## The starting design

The target was a bacterial protein annotated as a threonine transporter, possibly a single domain of it, and the binder was a 68-residue miniprotein.

Target sequence: MRIYNTNPEIGCRILLLLGIVKEAYSAERLGYYDYFSLHLNDLKDGYEGLHPSNPNHSSEIIIKRKTIKNAITYLISKGLLTVVYSASGFKYKNTDLADHLIELLDNTYSLEYKKCVIEVDNFFRNMKDDDIKKYVTNNIGKWVGQFEDEGD

Starting binder: MNILKYLLKIFEKAEKILIKNVENFEDILENYELDEEDRELIEKLIKATEKDIKEVREIIKEIKKELQ

Predicted structure:
Amino acid sequence: MRIYNTNPEIGCRILLLLGIVKEAYSAERLGYYDYFSLHLNDLKDGYEGLHPSNPNHSSEIIIKRKTIKNAITYLISKGLLTVVYSASGFKYKNTDLADHLIELLDNTYSLEYKKCVIEVDNFFRNMKDDDIKKYVTNNIGKWVGQFEDEGD
Amino acid sequence: MNILKYLLKIFEKAEKILIKNVENFEDILENYELDEEDRELIEKLIKATEKDIKEVREIIKEIKKELQ
């Protein structure tokens, strides 16, 4: 039996994230937004992260890319997300069905995650996908070189 | 409002969205040159989505039976 094995928490966060930004984003951009929304102190001093800091930031970002893609695939198969073609590849956005599920996500964690998403979007909304990638590479790329030989 | 009638509307909306998603995926395969990785992803999404359409249709059928 084929099982859609995605972390339900990640799926719920993606729905909340896309509900705030209300645009179609690439899987990579969603991954950066999710990471920084959970670790807002990495983006700006004076903020608290929702999750404990990981001393291996680059490893966490890379691992979550695969998990983000798996969660996106699951959500699409359930009609909660859809695919939009773009010049740079596939982008993903919420469907109308997602609104019904998002209304049910009203616990303290979900409300705080939304606040973090807003702050992350304030920082990145005027940046193109490539600009965000350059920012991440410049701030985390030296850590990748210390632990793994991984490019760009 | 009757809870079963509300659920029926939600699942009928879900069915329409899932069908539209499959049509979108098929249009992507037909109209664009995808590399192997992207083609494999879209074909996987079609299969998963078609499975859920069948499940949603069975749920709709059961709800309609209960409303009779």
């Amino acid at each position: 039996m084929r099982i859609y094995n995605t972390n339900p928490e990640i799926g719920c966060r993606i729905l909340l994230l896309l509900g705030i930004v209300k645009e179609a984003y690439s899987a990579e951009r969603l991954g950066y937004y999710d990471y920084f929304s959970l670790h807002l102190n990495d983006l700006k001093d004076g903020y608290e992260g929702l999750h404990p800091s990981n001393p291996n930031h680059s490893s966490e970002i890379i691992i979550k890319r695969k998990t983000i893609k798996n969660a996106i695939t699951y959500l699409i198969s359930k009609g909660l997300l859809t695919v939009v073609y773009s010049a740079s590849g596939f982008k993903y956005k919420n469907t109308d069905l997602a609104d019904h599920l998002i209304e049910l996500l009203d616990n303290t964690y979900s409300l705080e995650y939304k606040k973090c998403v807003i702050e992350v979007d304030n920082f990145f909304r005027n940046m193109k996908d490539d600009d965000i990638k350059k920012y991440v590479t410049n701030n985390i790329g030296k850590w990748v070189g210390q632990f793994e030989d991984e490019g760009d | 409002m009757n809870i079963l009638k509300y659920l029926l509307k939600i699942f009928e909306k879900a069915e329409k969205i899932l069908i539209k998603n499959v049509e979108n995926f098929e249009d992507i395969l037909e109209n664009y040159e995808l590399d192997e990785e992207d083609r494999e992803l879209i074909e996987k999404l079609i299969k998963a989505t078609e499975k859920d359409i069948k499940e949603v249709r069975e749920i709709i059928k059961e709800i309609k039976k209960e409303l009779q």

All structures and binding effects described here came from computational prediction, and none was measured.

The binder lay against the target with two helices. On the first, Ile10, Ala14, Ile17 and Leu18 covered a patch formed by target Lys78, Gly79, Thr95, Leu97 and His100. Further along, binder Asn21 and Asn24 hydrogen-bonded to the target strand running from Leu81 to Val83, and binder Phe25 rested on target Ile76 and Val83.

In the connecting loop, binder Tyr32 met target Tyr85. Binder Leu34, together with Asp38, Leu41 and Ile42 of the second helix, gathered around target Phe90. Binder Leu45 lay on target Thr73 and Ile76, binder Ala48 touched target Tyr4, and binder Asp52 formed a salt bridge with target Lys78. This design was the first incumbent, the best so far against which a trial was judged.

## Trial 1: Asn21→Ile/Asp38→Trp

Binder Asn21, in the first helix, hydrogen-bonded to target Thr82 and the backbone of Leu81, while binder Asp38, in the second, lay against target Phe90. With Asn21→Ile/Asp38→Trp, the binder appeared in the model to bind less tightly. No reliable pose emerged. Isoleucine cannot make the amide's hydrogen bonds, and tryptophan needs far more room than aspartate, so either edit could have been responsible. Both were dropped.

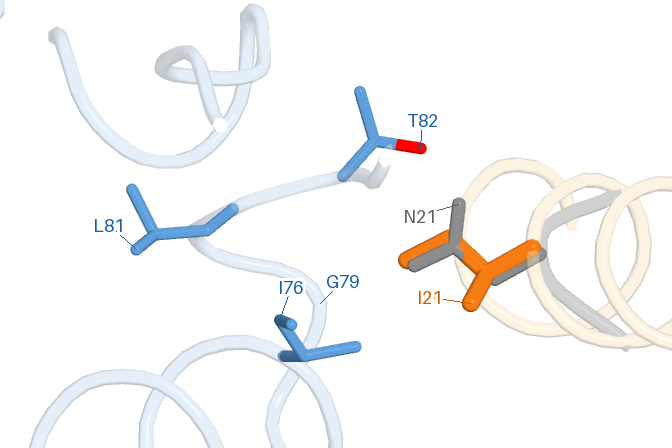
Asn21→Ile near target Ile76, Gly79, Leu81 and Thr82, with the variant laid onto the earlier pose (old side chain gray, new one orange, target residues blue). Each close-up shows one of several predicted models, with close polar atoms joined by dashes; the text follows the consensus of the predictions, so the two can differ.

## Trial 2: Ile17→Leu

Ile17, in the binder's first helix, sat on target Gly79, Thr95 and Leu97. Carrying Ile17→Leu, the binder was predicted to be impaired relative to the incumbent. Its placement became uncertain, leaving no contacts to interpret. Leucine has the same volume but branches one carbon further out, which suggested that shape mattered here as well as hydrophobicity. Ile17 stayed.

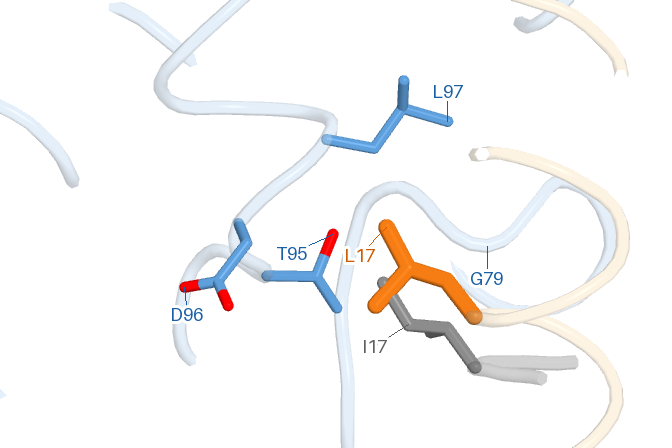
Ile17→Leu with target Gly79, Thr95, Asp96 and Leu97.

## Trial 3: Leu18→Phe

The neighbouring binder residue, Leu18, packed against target Lys78 and Gly79. Should Leu18→Phe be made, the prediction ran, recognition of the target would deteriorate. The model could not settle on a convincing complex. Glycine lets a partner come close to the target backbone, and a rigid aromatic ring may have been too bulky for that approach. The edit was discarded.

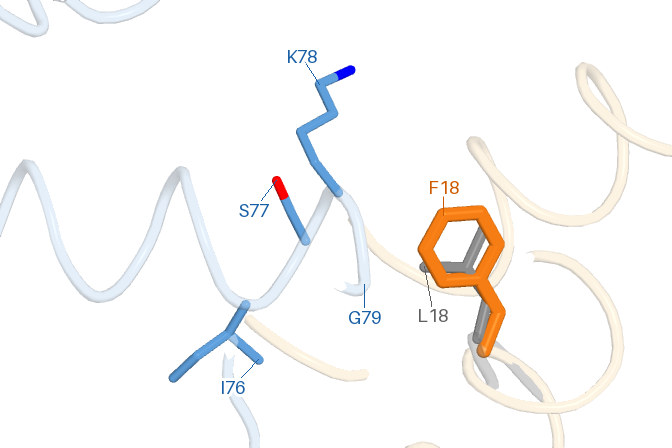
Leu18→Phe beside target Ile76, Ser77, Lys78 and Gly79.

## Trial 4: Lys13→Leu

Lys13, in the binder's first helix, only grazed target His100. There was reason to expect that Lys13→Leu made binding stronger. The leucine packed on target Leu97, already a partner of binder Ala14 and Ile17. Replacing a flexible, charged side chain with a nonpolar one probably widened this hydrophobic patch. The variant became the incumbent.

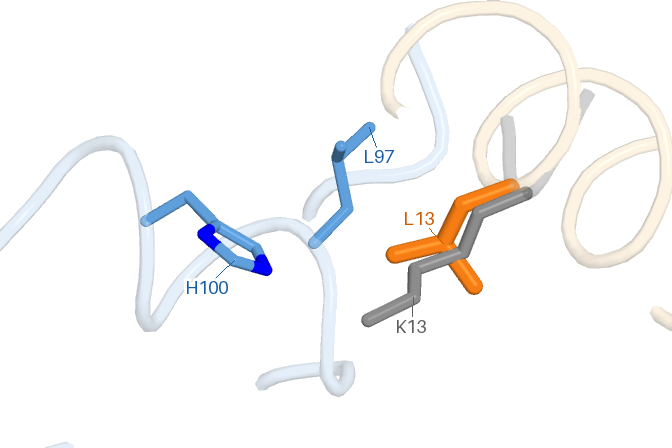
Lys13→Leu with target Leu97 and His100.

## Trial 5: Tyr32→Asn/Leu41→Tyr

Binder Tyr32, in the loop, rested on target Tyr85, and binder Leu41, in the second helix, on target Phe90. The Tyr32→Asn/Leu41→Tyr variant was predicted to gain a great deal of affinity. Asn32 still lay against Tyr85. Tyr41 kept the Phe90 contact, reached target Lys69 and Thr73, and hydrogen-bonded to Thr73. A ring with a polar tip seemed well suited to this partly aromatic, partly polar surface, although this trial alone could not divide the credit. Both edits were carried forward.

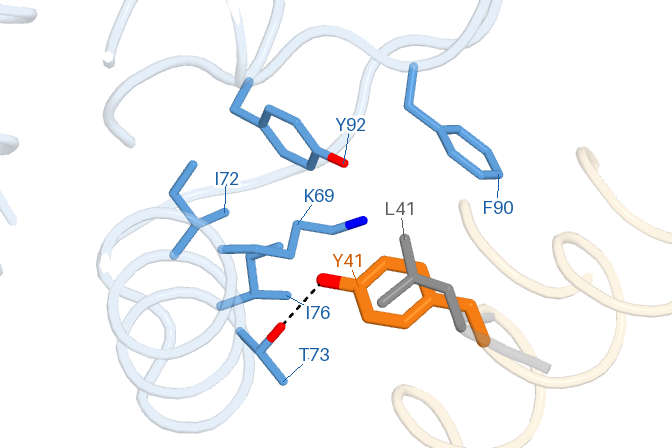
Leu41→Tyr among target Lys69, Ile72, Thr73, Ile76, Phe90 and Tyr92.

## Trial 6: Tyr41→Arg

Binder Tyr41 now spanned target Lys69, Thr73 and Phe90, with its hydrogen bond to Thr73. The computed annotation for Tyr41→Arg was strongly affinity-reducing. Arginine still touched Phe90 and found a hydrogen bond to target Tyr92, but it lost Lys69 and Thr73. A flexible chain apparently could not replace the ring's broad packing, and a positive charge near Lys69 may have added to the cost. Tyr41 was retained.

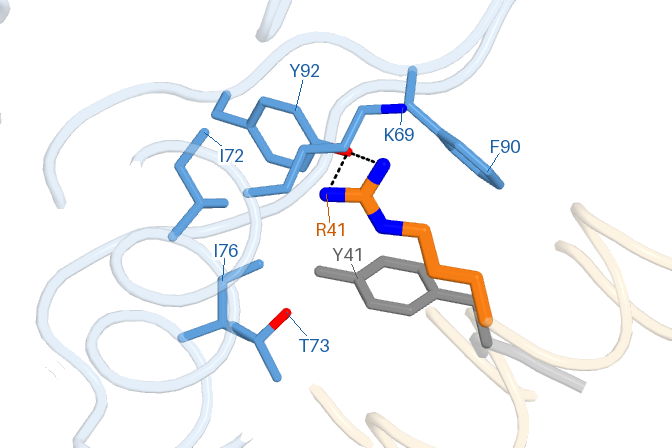
Tyr41→Arg among target Lys69, Ile72, Thr73, Ile76, Phe90 and Tyr92.

## Trial 7: Asp38→Asn

Asp38, early in the binder's second helix, leaned on target Phe90. With Asp38→Asn, the modelled binder appeared to bind about as tightly as the incumbent. Asparagine, nearly identical in shape, made the same contact, so the negative charge seemed to contribute little. Asp38 remained.

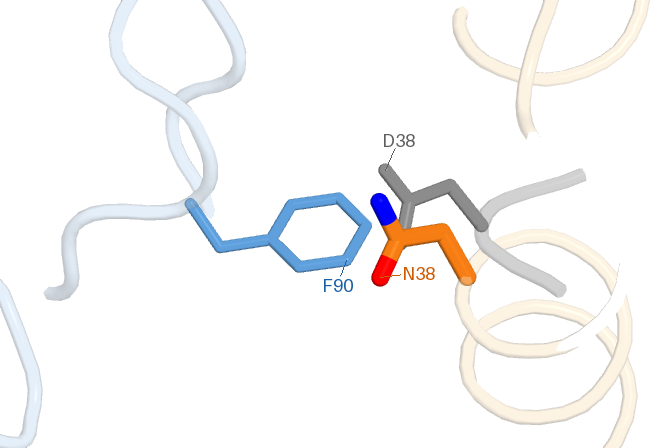
Asp38→Asn next to target Phe90.

## Trial 8: Ala48→Leu

In the incumbent, Ala48 of the binder's second helix only brushed target Ser77. Carrying Ala48→Leu, the binder was improved in predicted binding. The leucine made just light contact with target Thr73 and Ser77, which did not clearly explain the gain. It may have filled a little space at the rim of the interface or steadied the binder itself. This variant became the incumbent.

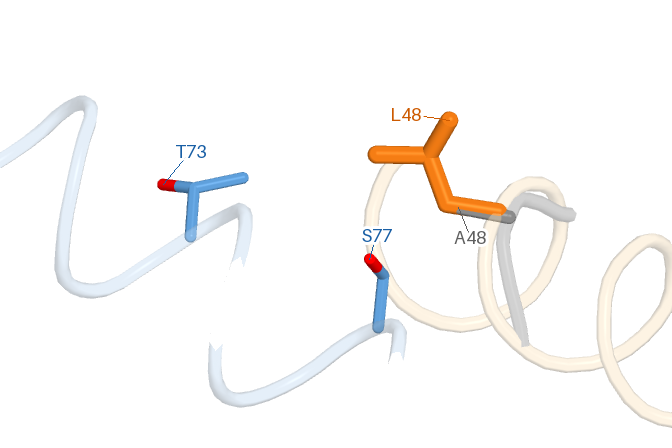
Ala48→Leu near target Thr73 and Ser77.

## Trial 9: Asn21→Met/Lys44→Leu

Binder Asn21 held its hydrogen bonds to target Leu81 and Thr82, while Lys44, in the binder's second helix, scarcely reached target Thr73. Should Asn21→Met/Lys44→Leu be made, recognition would be expected to deteriorate sharply. The binder took a different pose, with Met21 against target Lys78 and Leu80 and Leu44 making no consistent contact. Losing the hydrogen bonds plausibly freed the binder to shift, but the two edits were not separated. Neither was kept.

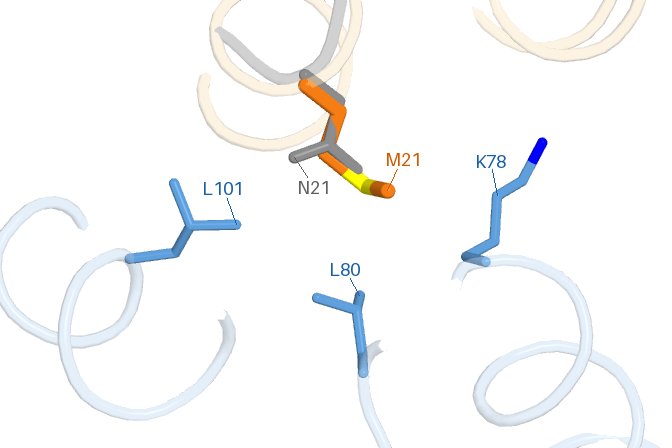
Asn21→Met with target Lys78, Leu80 and Leu101, the old binder laid onto the new pose.

## Trial 10: Asn21→Glu/Ile28→Gln

This trial paired an edit at the strand-binding Asn21 with one at Ile28, which lay later in the binder's first helix and packed on target Tyr85. There was reason to expect that Asn21→Glu/Ile28→Gln made binding much weaker.

Glu21 still hydrogen-bonded to target Thr82 but no longer to the Leu81 backbone. Gln28 only skimmed target Val83, Tyr85 and Phe90, and the unedited binder Asn24 lost its bond to the Val83 backbone. Glutamate is longer than asparagine and, when charged, cannot donate a hydrogen bond, so it may have disturbed the fit along the strand. Poorer packing at position 28 could also have been the cause. The incumbent stood.

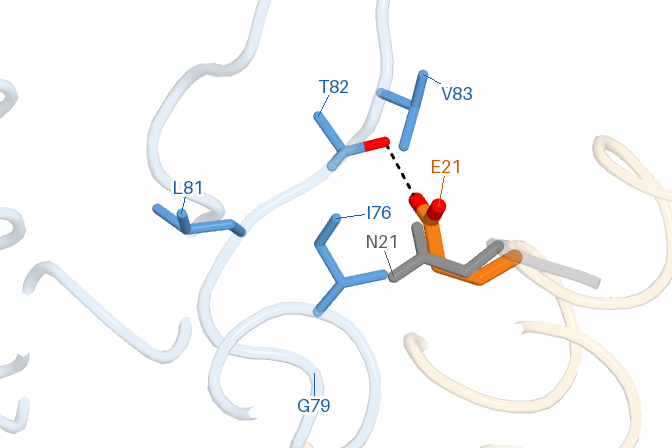
Asn21→Glu with target Ile76, Gly79, Leu81, Thr82 and Val83.

## Trial 11: Asp52→Asn

Asp52, in the binder's second helix, packed against target Lys78 and formed a salt bridge with it. The Asp52→Asn variant was predicted to keep roughly the incumbent's affinity. Asparagine stayed against Lys78 and hydrogen-bonded both to it and to the backbone of target Ser77. These neutral bonds presumably made up for the lost ion pair. The edit was not adopted.

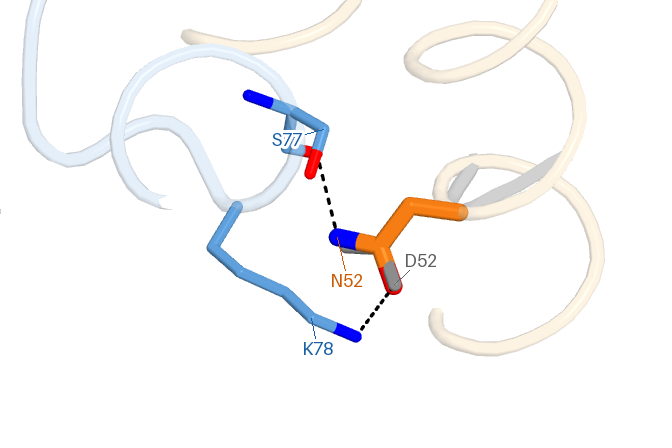
Asp52→Asn with target Ser77 and Lys78.

## Trial 12: Ile42→Val

Binder Ile42 was one of the second-helix residues around target Phe90. The computed annotation for Ile42→Val was essentially affinity-neutral. Valine still packed on the ring, suggesting that isoleucine's extra carbon was dispensable here. Ile42 stayed.

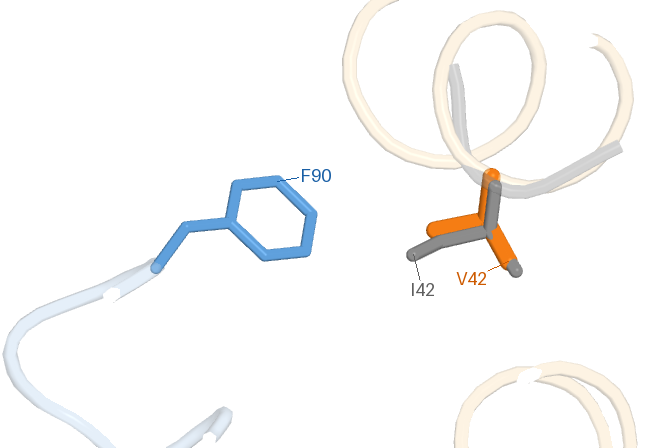
Ile42→Val against target Phe90.

## Trial 13: Tyr41→Ala

The edit returned to binder Tyr41, which packed on target Lys69, Thr73 and Phe90 and hydrogen-bonded to Thr73. With Tyr41→Ala, the binder appeared in the prediction to bind far less tightly. Alanine had no stable contact with the target and probably left a gap. Because Asn32 was still present, this showed that the incumbent depended heavily on Tyr41, though it did not reveal what Asn32 added. The edit was rejected.

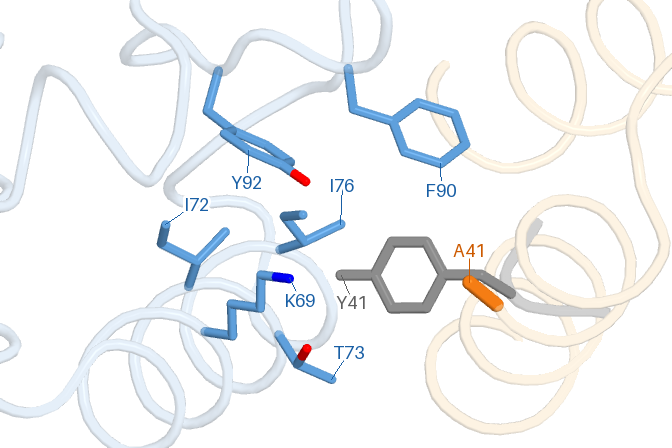
Tyr41→Ala among target Lys69, Ile72, Thr73, Ile76, Phe90 and Tyr92.

## Trial 14: Phe25→Trp

Phe25, in the binder's first helix, sat on the nonpolar side chains of target Ile76 and Val83. Carrying Phe25→Trp, the binder was predicted to be severely impaired. Tryptophan touched the same residues, so the contacts did not account for the loss. One possibility was that the larger ring crowded a site that phenylalanine already filled. Phe25 was kept.

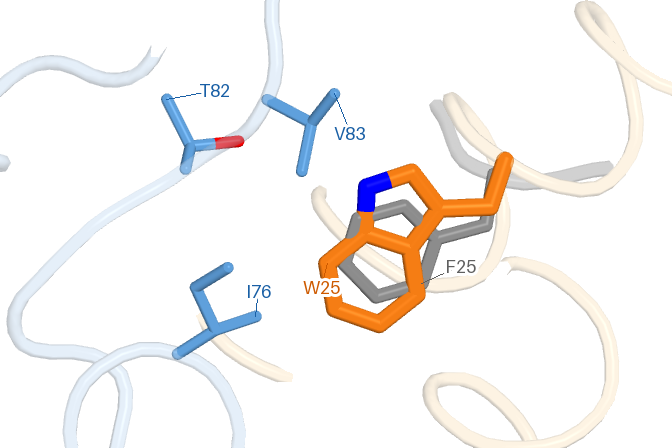
Phe25→Trp with target Ile76, Thr82 and Val83.

## Trial 15: Lys44→Arg

Binder Lys44 made only glancing contact with target Thr73. Should Lys44→Arg be made, recognition was expected to continue largely unaltered. Arginine formed no lasting contact with the target, consistent with a peripheral position where one long, positive side chain served as well as another. The incumbent was unchanged.

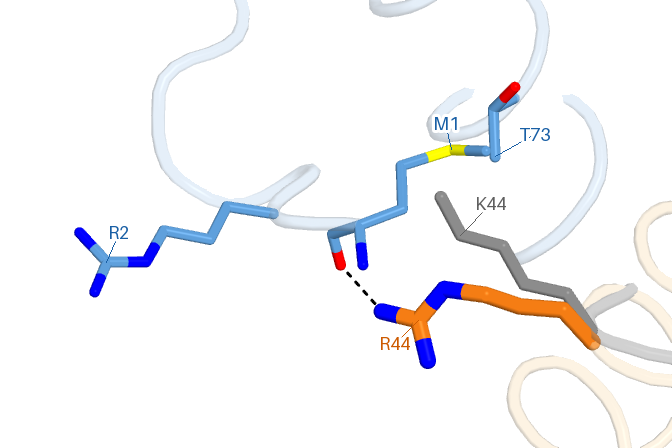
Lys44→Arg with target Met1, Arg2 and Thr73.

## Trial 16: Tyr41→Trp

Binder Tyr41, still lying across target Lys69, Thr73 and Phe90, was exchanged for a larger aromatic residue. There was reason to expect that Tyr41→Trp made binding neither appreciably stronger nor weaker. Tryptophan packed on target Lys69, Ile76, Phe90 and Tyr92 and preserved the hydrogen bond to Thr73. Unlike leucine, arginine or alanine, it shared tyrosine's combination of an aromatic face and a hydrogen-bond donor, which probably explained the tie. Tyr41 remained.

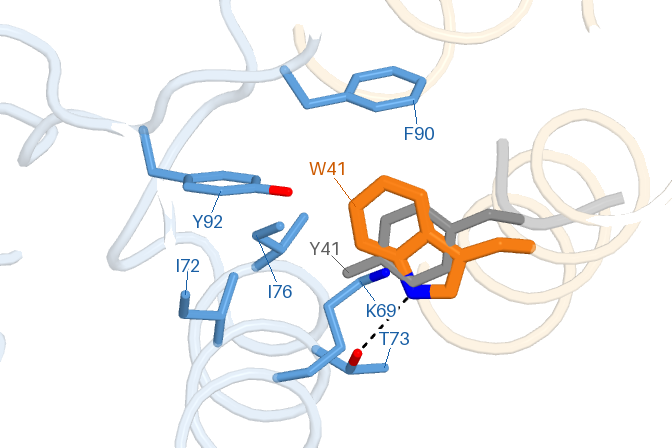
Tyr41→Trp among target Lys69, Ile72, Thr73, Ile76, Phe90 and Tyr92.

## The final design

The best design was the incumbent from trial 8, carrying Lys13→Leu/Tyr32→Asn/Leu41→Tyr/Ala48→Leu. It was predicted to bind far better than the start, and its interface was modelled with confidence.

Final binder: MNILKYLLKIFELAEKILIKNVENFEDILENNELDEEDREYIEKLIKLTEKDIKEVREIIKEIKKELQ

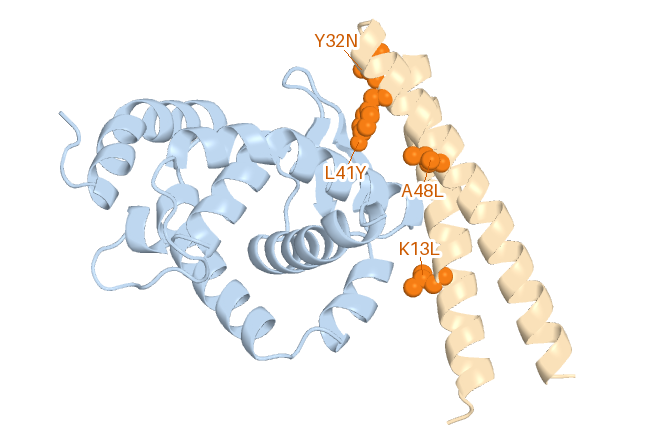
The final complex, with the target in pale blue, the binder in pale orange and the side chains that differ from the start as orange spheres.

## What this target wants from a binder

The predictions favored an aromatic residue able to hydrogen-bond at binder position 41, reaching from target Phe90 to Lys69 and Thr73. Tyrosine and tryptophan both served, whereas arginine and alanine did much worse.

Along the first helix, they favored closely fitted nonpolar side chains: Leu13 and Ile17 on target Leu97, Leu18 on target Lys78 and Gly79, and Phe25 on target Ile76 and Val83. Larger aromatics at 18 or 25, and even leucine at 17, were changes to avoid. Asn21 and Asn24 supplied the hydrogen bonds to the target's Leu81–Val83 strand. Every variant that replaced Asn21 fared worse, though always with a second edit, so keeping it was the cautious choice.

Elsewhere the predictions were more permissive. Leucine was preferred to alanine at binder position 48, while aspartate or asparagine at 38 and 52, isoleucine or valine at 42, and lysine or arginine at 44 did about equally well.